# Mutations in a nanobody directed at a glutaredoxin-like protein

The binder covered a surface of a glutaredoxin-like protein from Moesziomyces that comprised several strands, two loops bearing acidic residues and a helix bearing aromatic ones. It was a 125-residue nanobody (VHH) with three binding loops, CDR1, CDR2 and CDR3. The structures were computed rather than measured, so every effect on binding is a prediction.

Target sequence: MATKKGAFLTASIDTMIPSLRLLSAQTGRVFKLTLYTGTDCQLCDVMRNEIATAAQHVPLTLATYNIRDDSLDDVHYWRRKYQYDIPVLHLDGQEIFRHRLKAAELVAKLQHARNEK

Starting binder: QVQLVESGGGSVQAGGSLRLSCAASGTTLSNATMGWFRQAPGKEREGVAALKGYNGKTYYADSVKGRFTVSLDNAKNTVYLQMNSLKPEDTALYYCAATYPVIRYYLDEEFYDYWGQGTQVTVSA

Numbering runs sequentially along each chain and follows no antibody scheme. Each mutant was made from, and compared with, the best design so far, called the reference.

In the starting model, the binder's framework residue Val2 and its CDR1 lay against the target's Asp92–Gln94 segment. CDR2 met target Asp73, Asp74, Tyr77 and Trp78. CDR3 reached from target Lys4 and Lys5, near the N-terminus, across the strand residues Lys32 and Tyr65 to Asp92 and Gly93.

## 1. Proline 101 to asparagine

With proline 101 mutated to asparagine, predicted affinity moved downward. In CDR3, Pro101 had packed against target Tyr65, whereas the mutant could not be placed on the target with confidence. A polar, more flexible residue may have sacrificed both that ring contact and proline's restraint on the loop. The starting design remained the reference.

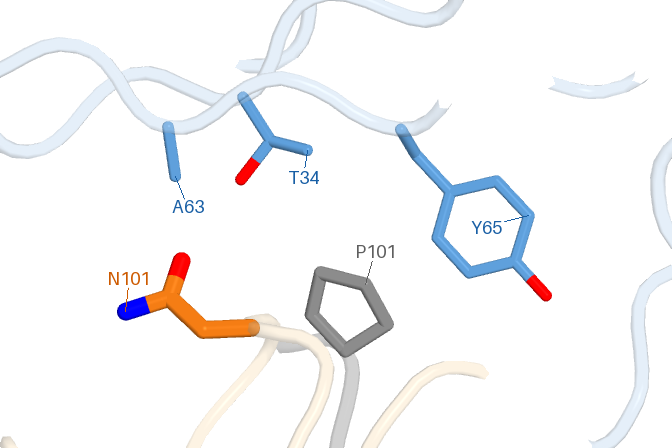
Proline 101 to asparagine near target Thr34, Ala63 and Tyr65, with the old side chain gray, the new one orange and target residues blue, as in all close-ups. Each close-up shows one of several predicted models, with close polar atoms joined by dashes; only those that persist from model to model count as bonds in the text.

## 2. Threonine 27 to proline and lysine 52 to histidine

The mutant combining threonine 27 to proline with lysine 52 to histidine was predicted to be less able to bind the target. Thr27 in CDR1 had hydrogen-bonded to the backbone of target Asp92, and Lys52 in CDR2 had formed salt bridges with target Asp73 and Asp74. No reliable binding arrangement emerged. Proline cannot donate a hydrogen bond, and histidine is shorter than lysine and usually uncharged, so either could have been responsible. Neither was kept.

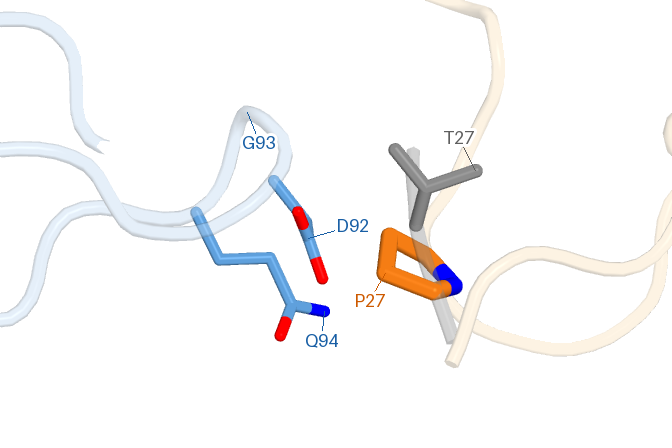
Threonine 27 to proline, with target Asp92, Gly93 and Gln94.

## 3. Arginine 104 to proline

After arginine 104 was changed to proline, the binder was predicted to hold the target far more loosely than the reference did. Arg104 in CDR3 had only grazed target Ser71, too little to explain the loss, and the mutant's placement was uncertain. The arginine may have helped support the loop's shape. It was retained.

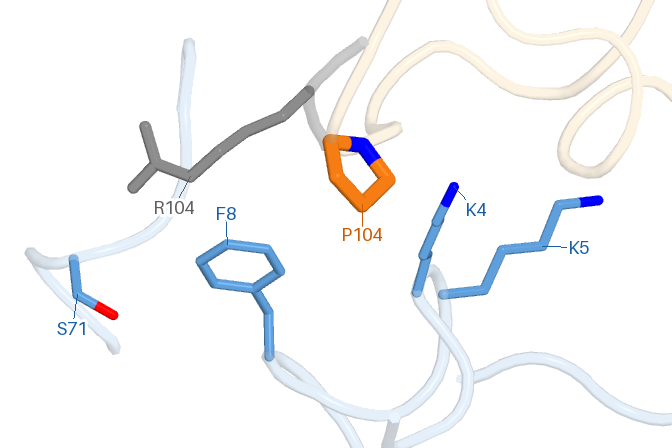
Arginine 104 to proline, laid onto the earlier design's pose, with target Lys4, Lys5, Phe8 and Ser71.

## 4. Tyrosine 100 to histidine

The change was tyrosine 100 to histidine, and the predicted effect was a looser hold. Tyr100 in CDR3 had rested against target Asp92 and Gly93, but the mutant yielded no dependable complex. Glycine leaves the backbone exposed to a flat ring, and histidine's smaller, more polar ring may have covered it less well. The mutation was discarded.

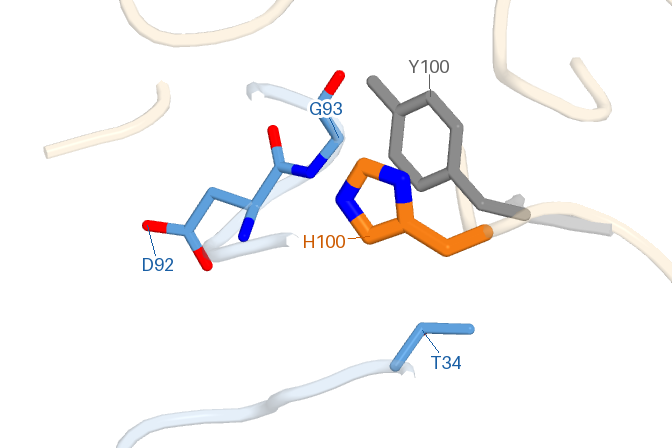
Tyrosine 100 to histidine, with target Thr34, Asp92 and Gly93.

## 5. Tyrosine 100 to histidine and proline 101 to methionine

Under tyrosine 100 to histidine together with proline 101 to methionine, computed affinity fell sharply. The original CDR3 pair had packed on target Asp92, Gly93 and Tyr65, and the mutant had no well-defined position. The loss exceeded that of histidine alone, suggesting that methionine added to it. Like asparagine, it lacks proline's rigid ring. Both mutations were dropped.

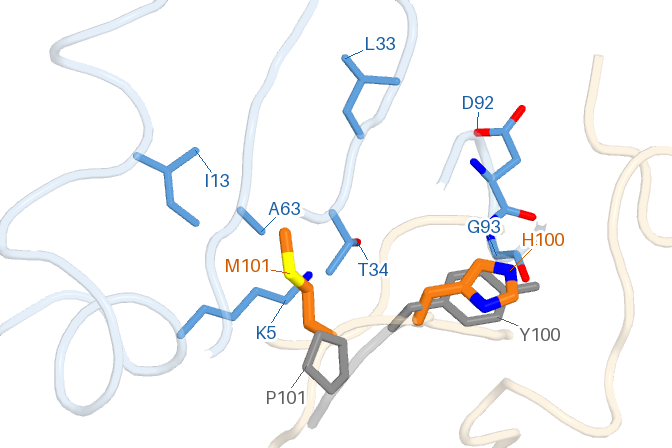
Tyrosine 100 to histidine and proline 101 to methionine, laid onto the earlier design's pose, with target residues including Thr34, Ala63, Asp92 and Gly93.

## 6. Isoleucine 103 to glutamate

The isoleucine 103 to glutamate mutant was expected to be better able to bind the target. Ile103 in CDR3 had packed on target Lys5. Glu103 instead packed on target Tyr65 and Leu72, and hydrogen-bonded to Tyr65 and to the backbone of Asp73 and Asp74. These bonds, which isoleucine's side chain cannot make, apparently outweighed the repulsion from the two nearby aspartates. This mutant became the reference.

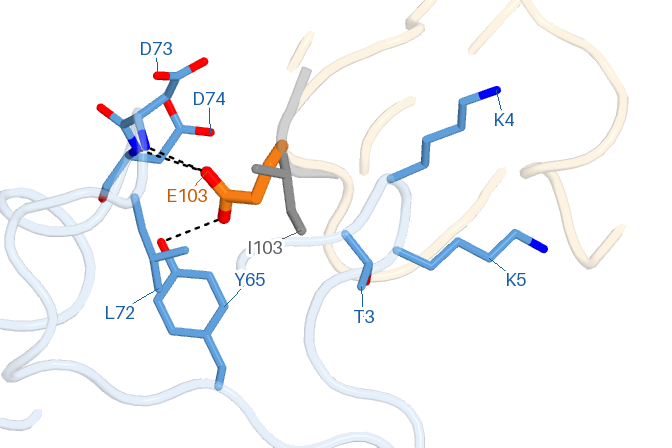
Isoleucine 103 to glutamate, with target residues including Lys5, Tyr65, Leu72, Asp73 and Asp74.

## 7. Aspartate 108 to serine and tyrosine 114 to tryptophan

After aspartate 108 to serine and tyrosine 114 to tryptophan, both in CDR3, the modelled hold was much looser than that of the reference. Asp108 had no persistent target contact, while Tyr114 had packed on target Lys32 and hydrogen-bonded to Asp92. The mutant could not be positioned reliably. Exchanging the tyrosine's hydroxyl for a bulkier ring was a plausible cause, although Asp108 might have supported the loop. Neither mutation was carried forward.

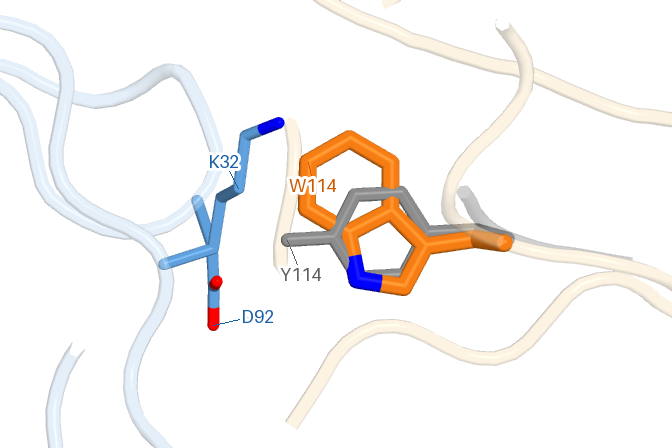
Tyrosine 114 to tryptophan, with target Lys32 and Asp92.

## 8. Tyrosine 100 to phenylalanine

Changing tyrosine 100 to phenylalanine left the predicted hold neither tighter nor looser. Phe100 packed on target Asp92 and Gly93 as tyrosine had, although the binder's Phe111 lost contact with target Lys4 and Lys5. Set beside the histidine result, this suggested that the six-membered ring mattered and the hydroxyl was dispensable. The reference kept tyrosine.

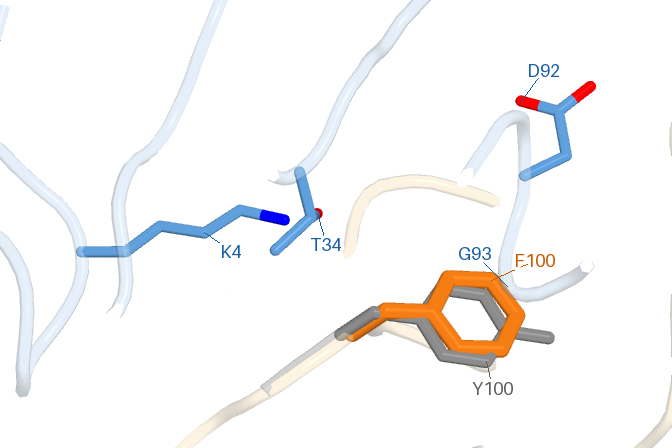
Tyrosine 100 to phenylalanine, with target Lys4, Thr34, Asp92 and Gly93.

## 9. Valine 102 to proline and tyrosine 106 to glutamate

With valine 102 mutated to proline and tyrosine 106 to glutamate, predicted affinity moved upward. In CDR3, Val102 had only brushed target Asp74, and Tyr106 by then only brushed Asp73. Pro102 packed on the target strand at Ala63, while Glu106 made no lasting contact.

The binder also shifted. Its Pro101 gained a backbone hydrogen bond to target Thr34 and packing on Trp78, while its Glu103 left target Tyr65 and Leu72. Consecutive prolines may have stiffened the loop against the strands, but neither mutation was tested alone. Both entered the reference.

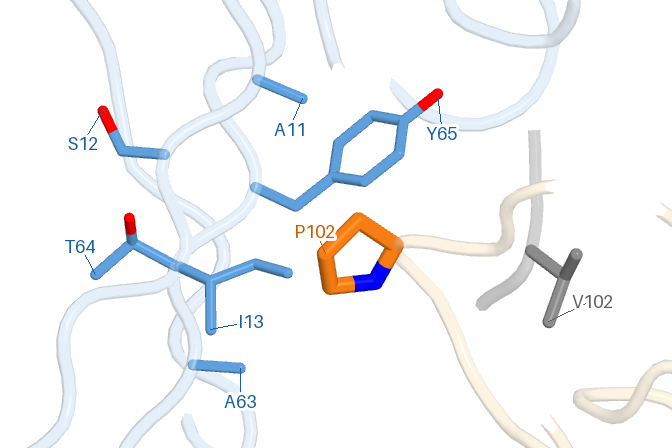
Valine 102 to proline, with the old binder laid onto the new pose and target residues including Ala63, Thr64 and Tyr65.

## 10. Tyrosine 105 to phenylalanine

The tyrosine 105 to phenylalanine mutant was predicted to be about as able to bind as the reference. The binder moved on the target, but neither residue at this CDR3 position made a stable contact, so the hydroxyl seemed to contribute little. The mutation was not adopted.

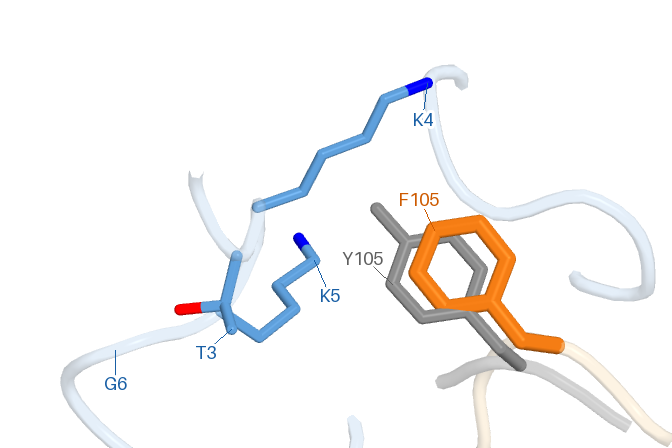
Tyrosine 105 to phenylalanine, with target Thr3, Lys4, Lys5 and Gly6.

## 11. Threonine 28 to isoleucine

After threonine 28 became isoleucine, the binder was expected to hold on about as tightly as the reference. Thr28 in CDR1 had by then only skimmed target Asp92, Gly93 and Gln94, whereas the larger Ile28 packed on Gln94.

As the binder shifted, its Gly26 backbone hydrogen-bonded to target Gln94, and its Pro102 replaced Pro101 against target Trp78. However, Pro101 lost its bond to target Thr34, and the salt bridge from binder Asp113 to target Lys32 gave way to a backbone hydrogen bond. Gains and losses appeared to cancel, and threonine stayed.

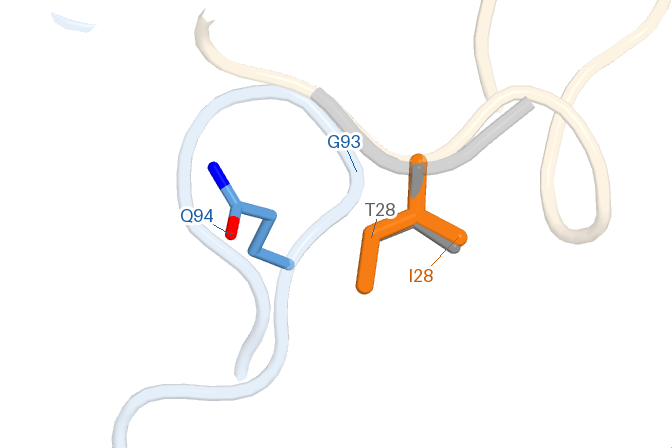
Threonine 28 to isoleucine, with target Gly93 and Gln94.

## 12. Tyrosine 100 to leucine

The change was tyrosine 100 to leucine, and the computed hold was far looser. Leu100 still packed on target Asp92 and Gly93, but the binder shifted and its Pro101 lost the backbone hydrogen bond to target Thr34. That bond had also disappeared in the previous mutant without net cost, so it could not readily explain the result. A branched side chain probably fitted this flat patch less well than a tyrosine or phenylalanine ring. Leucine was rejected.

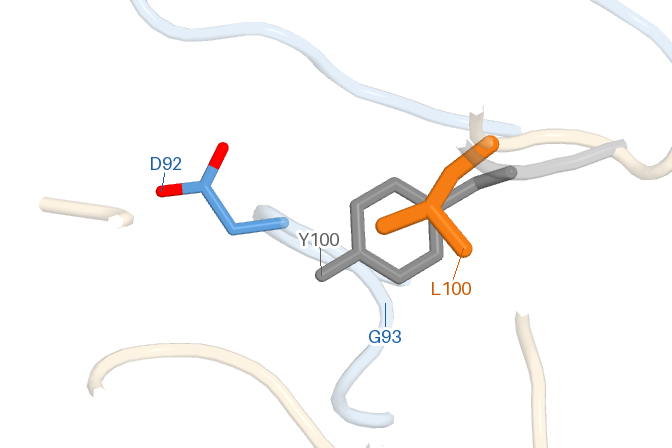
Tyrosine 100 to leucine, with target Asp92 and Gly93.

## 13. Glutamate 106 to tryptophan

Under glutamate 106 to tryptophan, predicted affinity hardly moved. Neither side chain engaged the target consistently, although binder Pro102 gained packing on target Thr64, and binder Tyr114 on target Asp92. Tolerance of such different residues suggested that position 106 lay outside the working interface. Glutamate was retained.

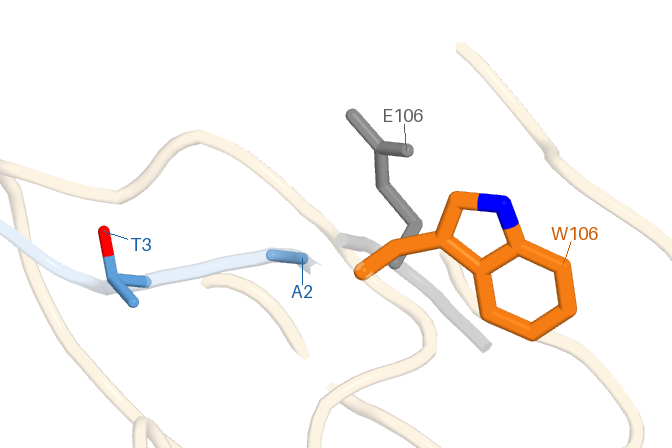
Glutamate 106 to tryptophan, with target Ala2 and Thr3.

## 14. Tyrosine 100 to proline and arginine 104 to tyrosine

The mutant carrying tyrosine 100 to proline and arginine 104 to tyrosine was predicted to be much less able to bind. In the reference, Tyr100 packed on target Asp92 and Gly93, and Arg104 now lay against target Phe8. No trustworthy complex was obtained. The mutant lacked the aromatic ring at 100 and carried three consecutive prolines, which may have distorted CDR3. Both positions had proved sensitive, so the cause could not be assigned, and neither mutation was kept.

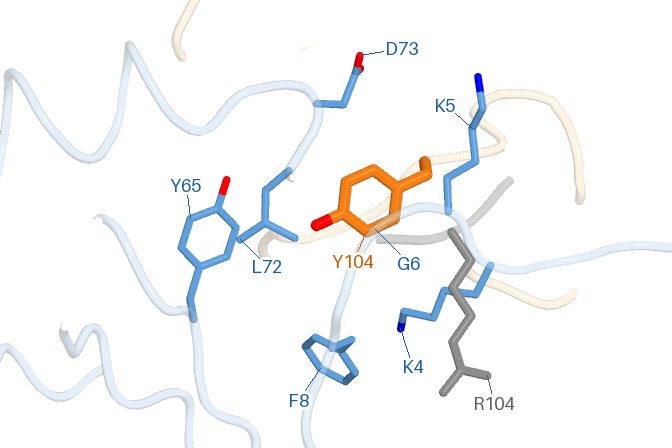
Arginine 104 to tyrosine, with target residues including Lys5, Phe8, Tyr65 and Asp73.

## 15. Asparagine 31 to leucine and tyrosine 114 to glutamate

After asparagine 31 to leucine and tyrosine 114 to glutamate, the binder was predicted to hold on more loosely than the reference. Asn31 in CDR1 had packed on target Trp78 and Gly93 and hydrogen-bonded to the Gly93 backbone. In the shifted complex, Leu31 kept only the Trp78 contact. Glu114 lost the tyrosine's packing on target Lys32 and its hydrogen bond to Asp92, and placed a negative charge beside that aspartate. Either mutation could have contributed, and both were discarded.

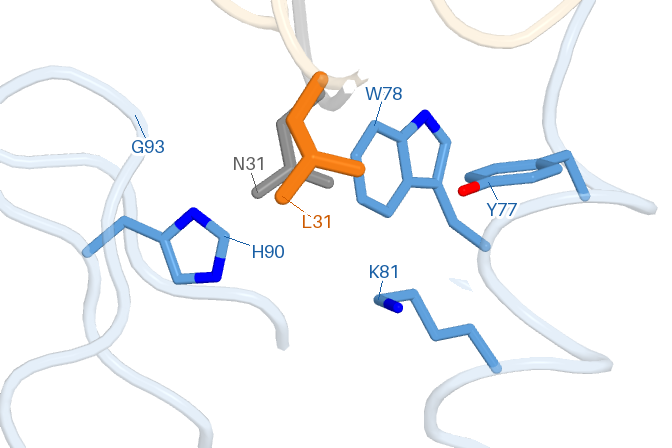
Asparagine 31 to leucine, with target Tyr77, Trp78, Lys81, His90 and Gly93.

## 16. Phenylalanine 111 to serine

Changing phenylalanine 111 to serine tightened the predicted hold. Phe111 in CDR3 no longer had a regular target contact, and Ser111 made none. The binder shifted, bringing its Pro102 against target Tyr65 and its Tyr114 into packing contact with target Asp92. Removing a bulky side chain may have let the loop settle, but the contacts offered no direct explanation. This mutant became the reference.

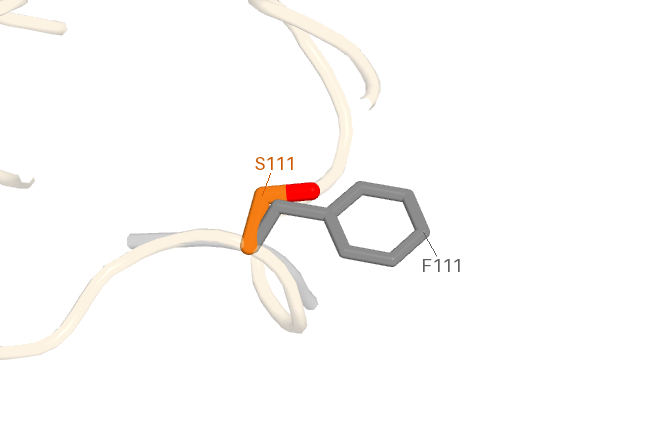
Phenylalanine 111 to serine, with no target residue close enough to be drawn.

## The final design

The best design carried valine 102 to proline, isoleucine 103 to glutamate, tyrosine 106 to glutamate and phenylalanine 111 to serine, all in CDR3. It was predicted to bind far better than the starting design, and its interface was modelled with confidence.

Final binder: QVQLVESGGGSVQAGGSLRLSCAASGTTLSNATMGWFRQAPGKEREGVAALKGYNGKTYYADSVKGRFTVSLDNAKNTVYLQMNSLKPEDTALYYCAATYPPERYELDEESYDYWGQGTQVTVSA

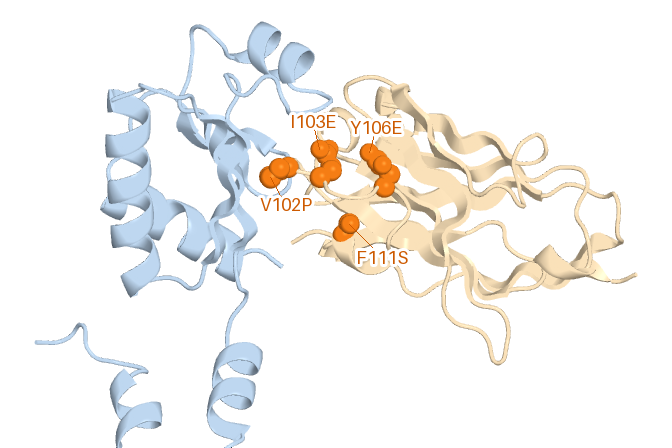
The whole final complex, with the target pale blue, the binder pale orange and the side chains that differ from the start as orange spheres.

## What the predictions favored on this target

The clearest preference was for a six-membered aromatic ring at binder position 100, over target Asp92 and Gly93. Beside it, the predictions favored compact, rigid residues against the strands. Binder Pro101 bonded through its backbone to target Thr34 and packed on Tyr36, Tyr65 and Trp78. Binder Pro102, introduced as one of a pair, covered target Ala63, Thr64 and Tyr65.

The acidic loops were met largely by hydrogen-bond donors and positive charges, though these were never mutated singly. Binder Thr27, Asn31 and Tyr114 bonded to target Asp92 or Gly93. Binder Lys52 and Lys57 formed salt bridges with target Asp74, to which Tyr54 and Asn55 hydrogen-bonded, and Tyr54 also covered target Tyr77 and Trp78. Binder Asp113 paired with target Lys32.

Glutamate was favored over isoleucine at binder position 103, although its initial hydrogen bonds did not persist and it remained close to the like charge of target Asp74. Serine was favored over phenylalanine at 111, apparently indirectly, while 28, 105 and 106 tolerated the single substitutions tried.

The predictions argued against histidine or leucine at binder position 100, loss of proline at 101, and proline at 104. With less certainty, because the mutations came in pairs, they also argued against removing the polar and charged groups that faced the target's acidic loops, or placing a negative charge beside its Asp92.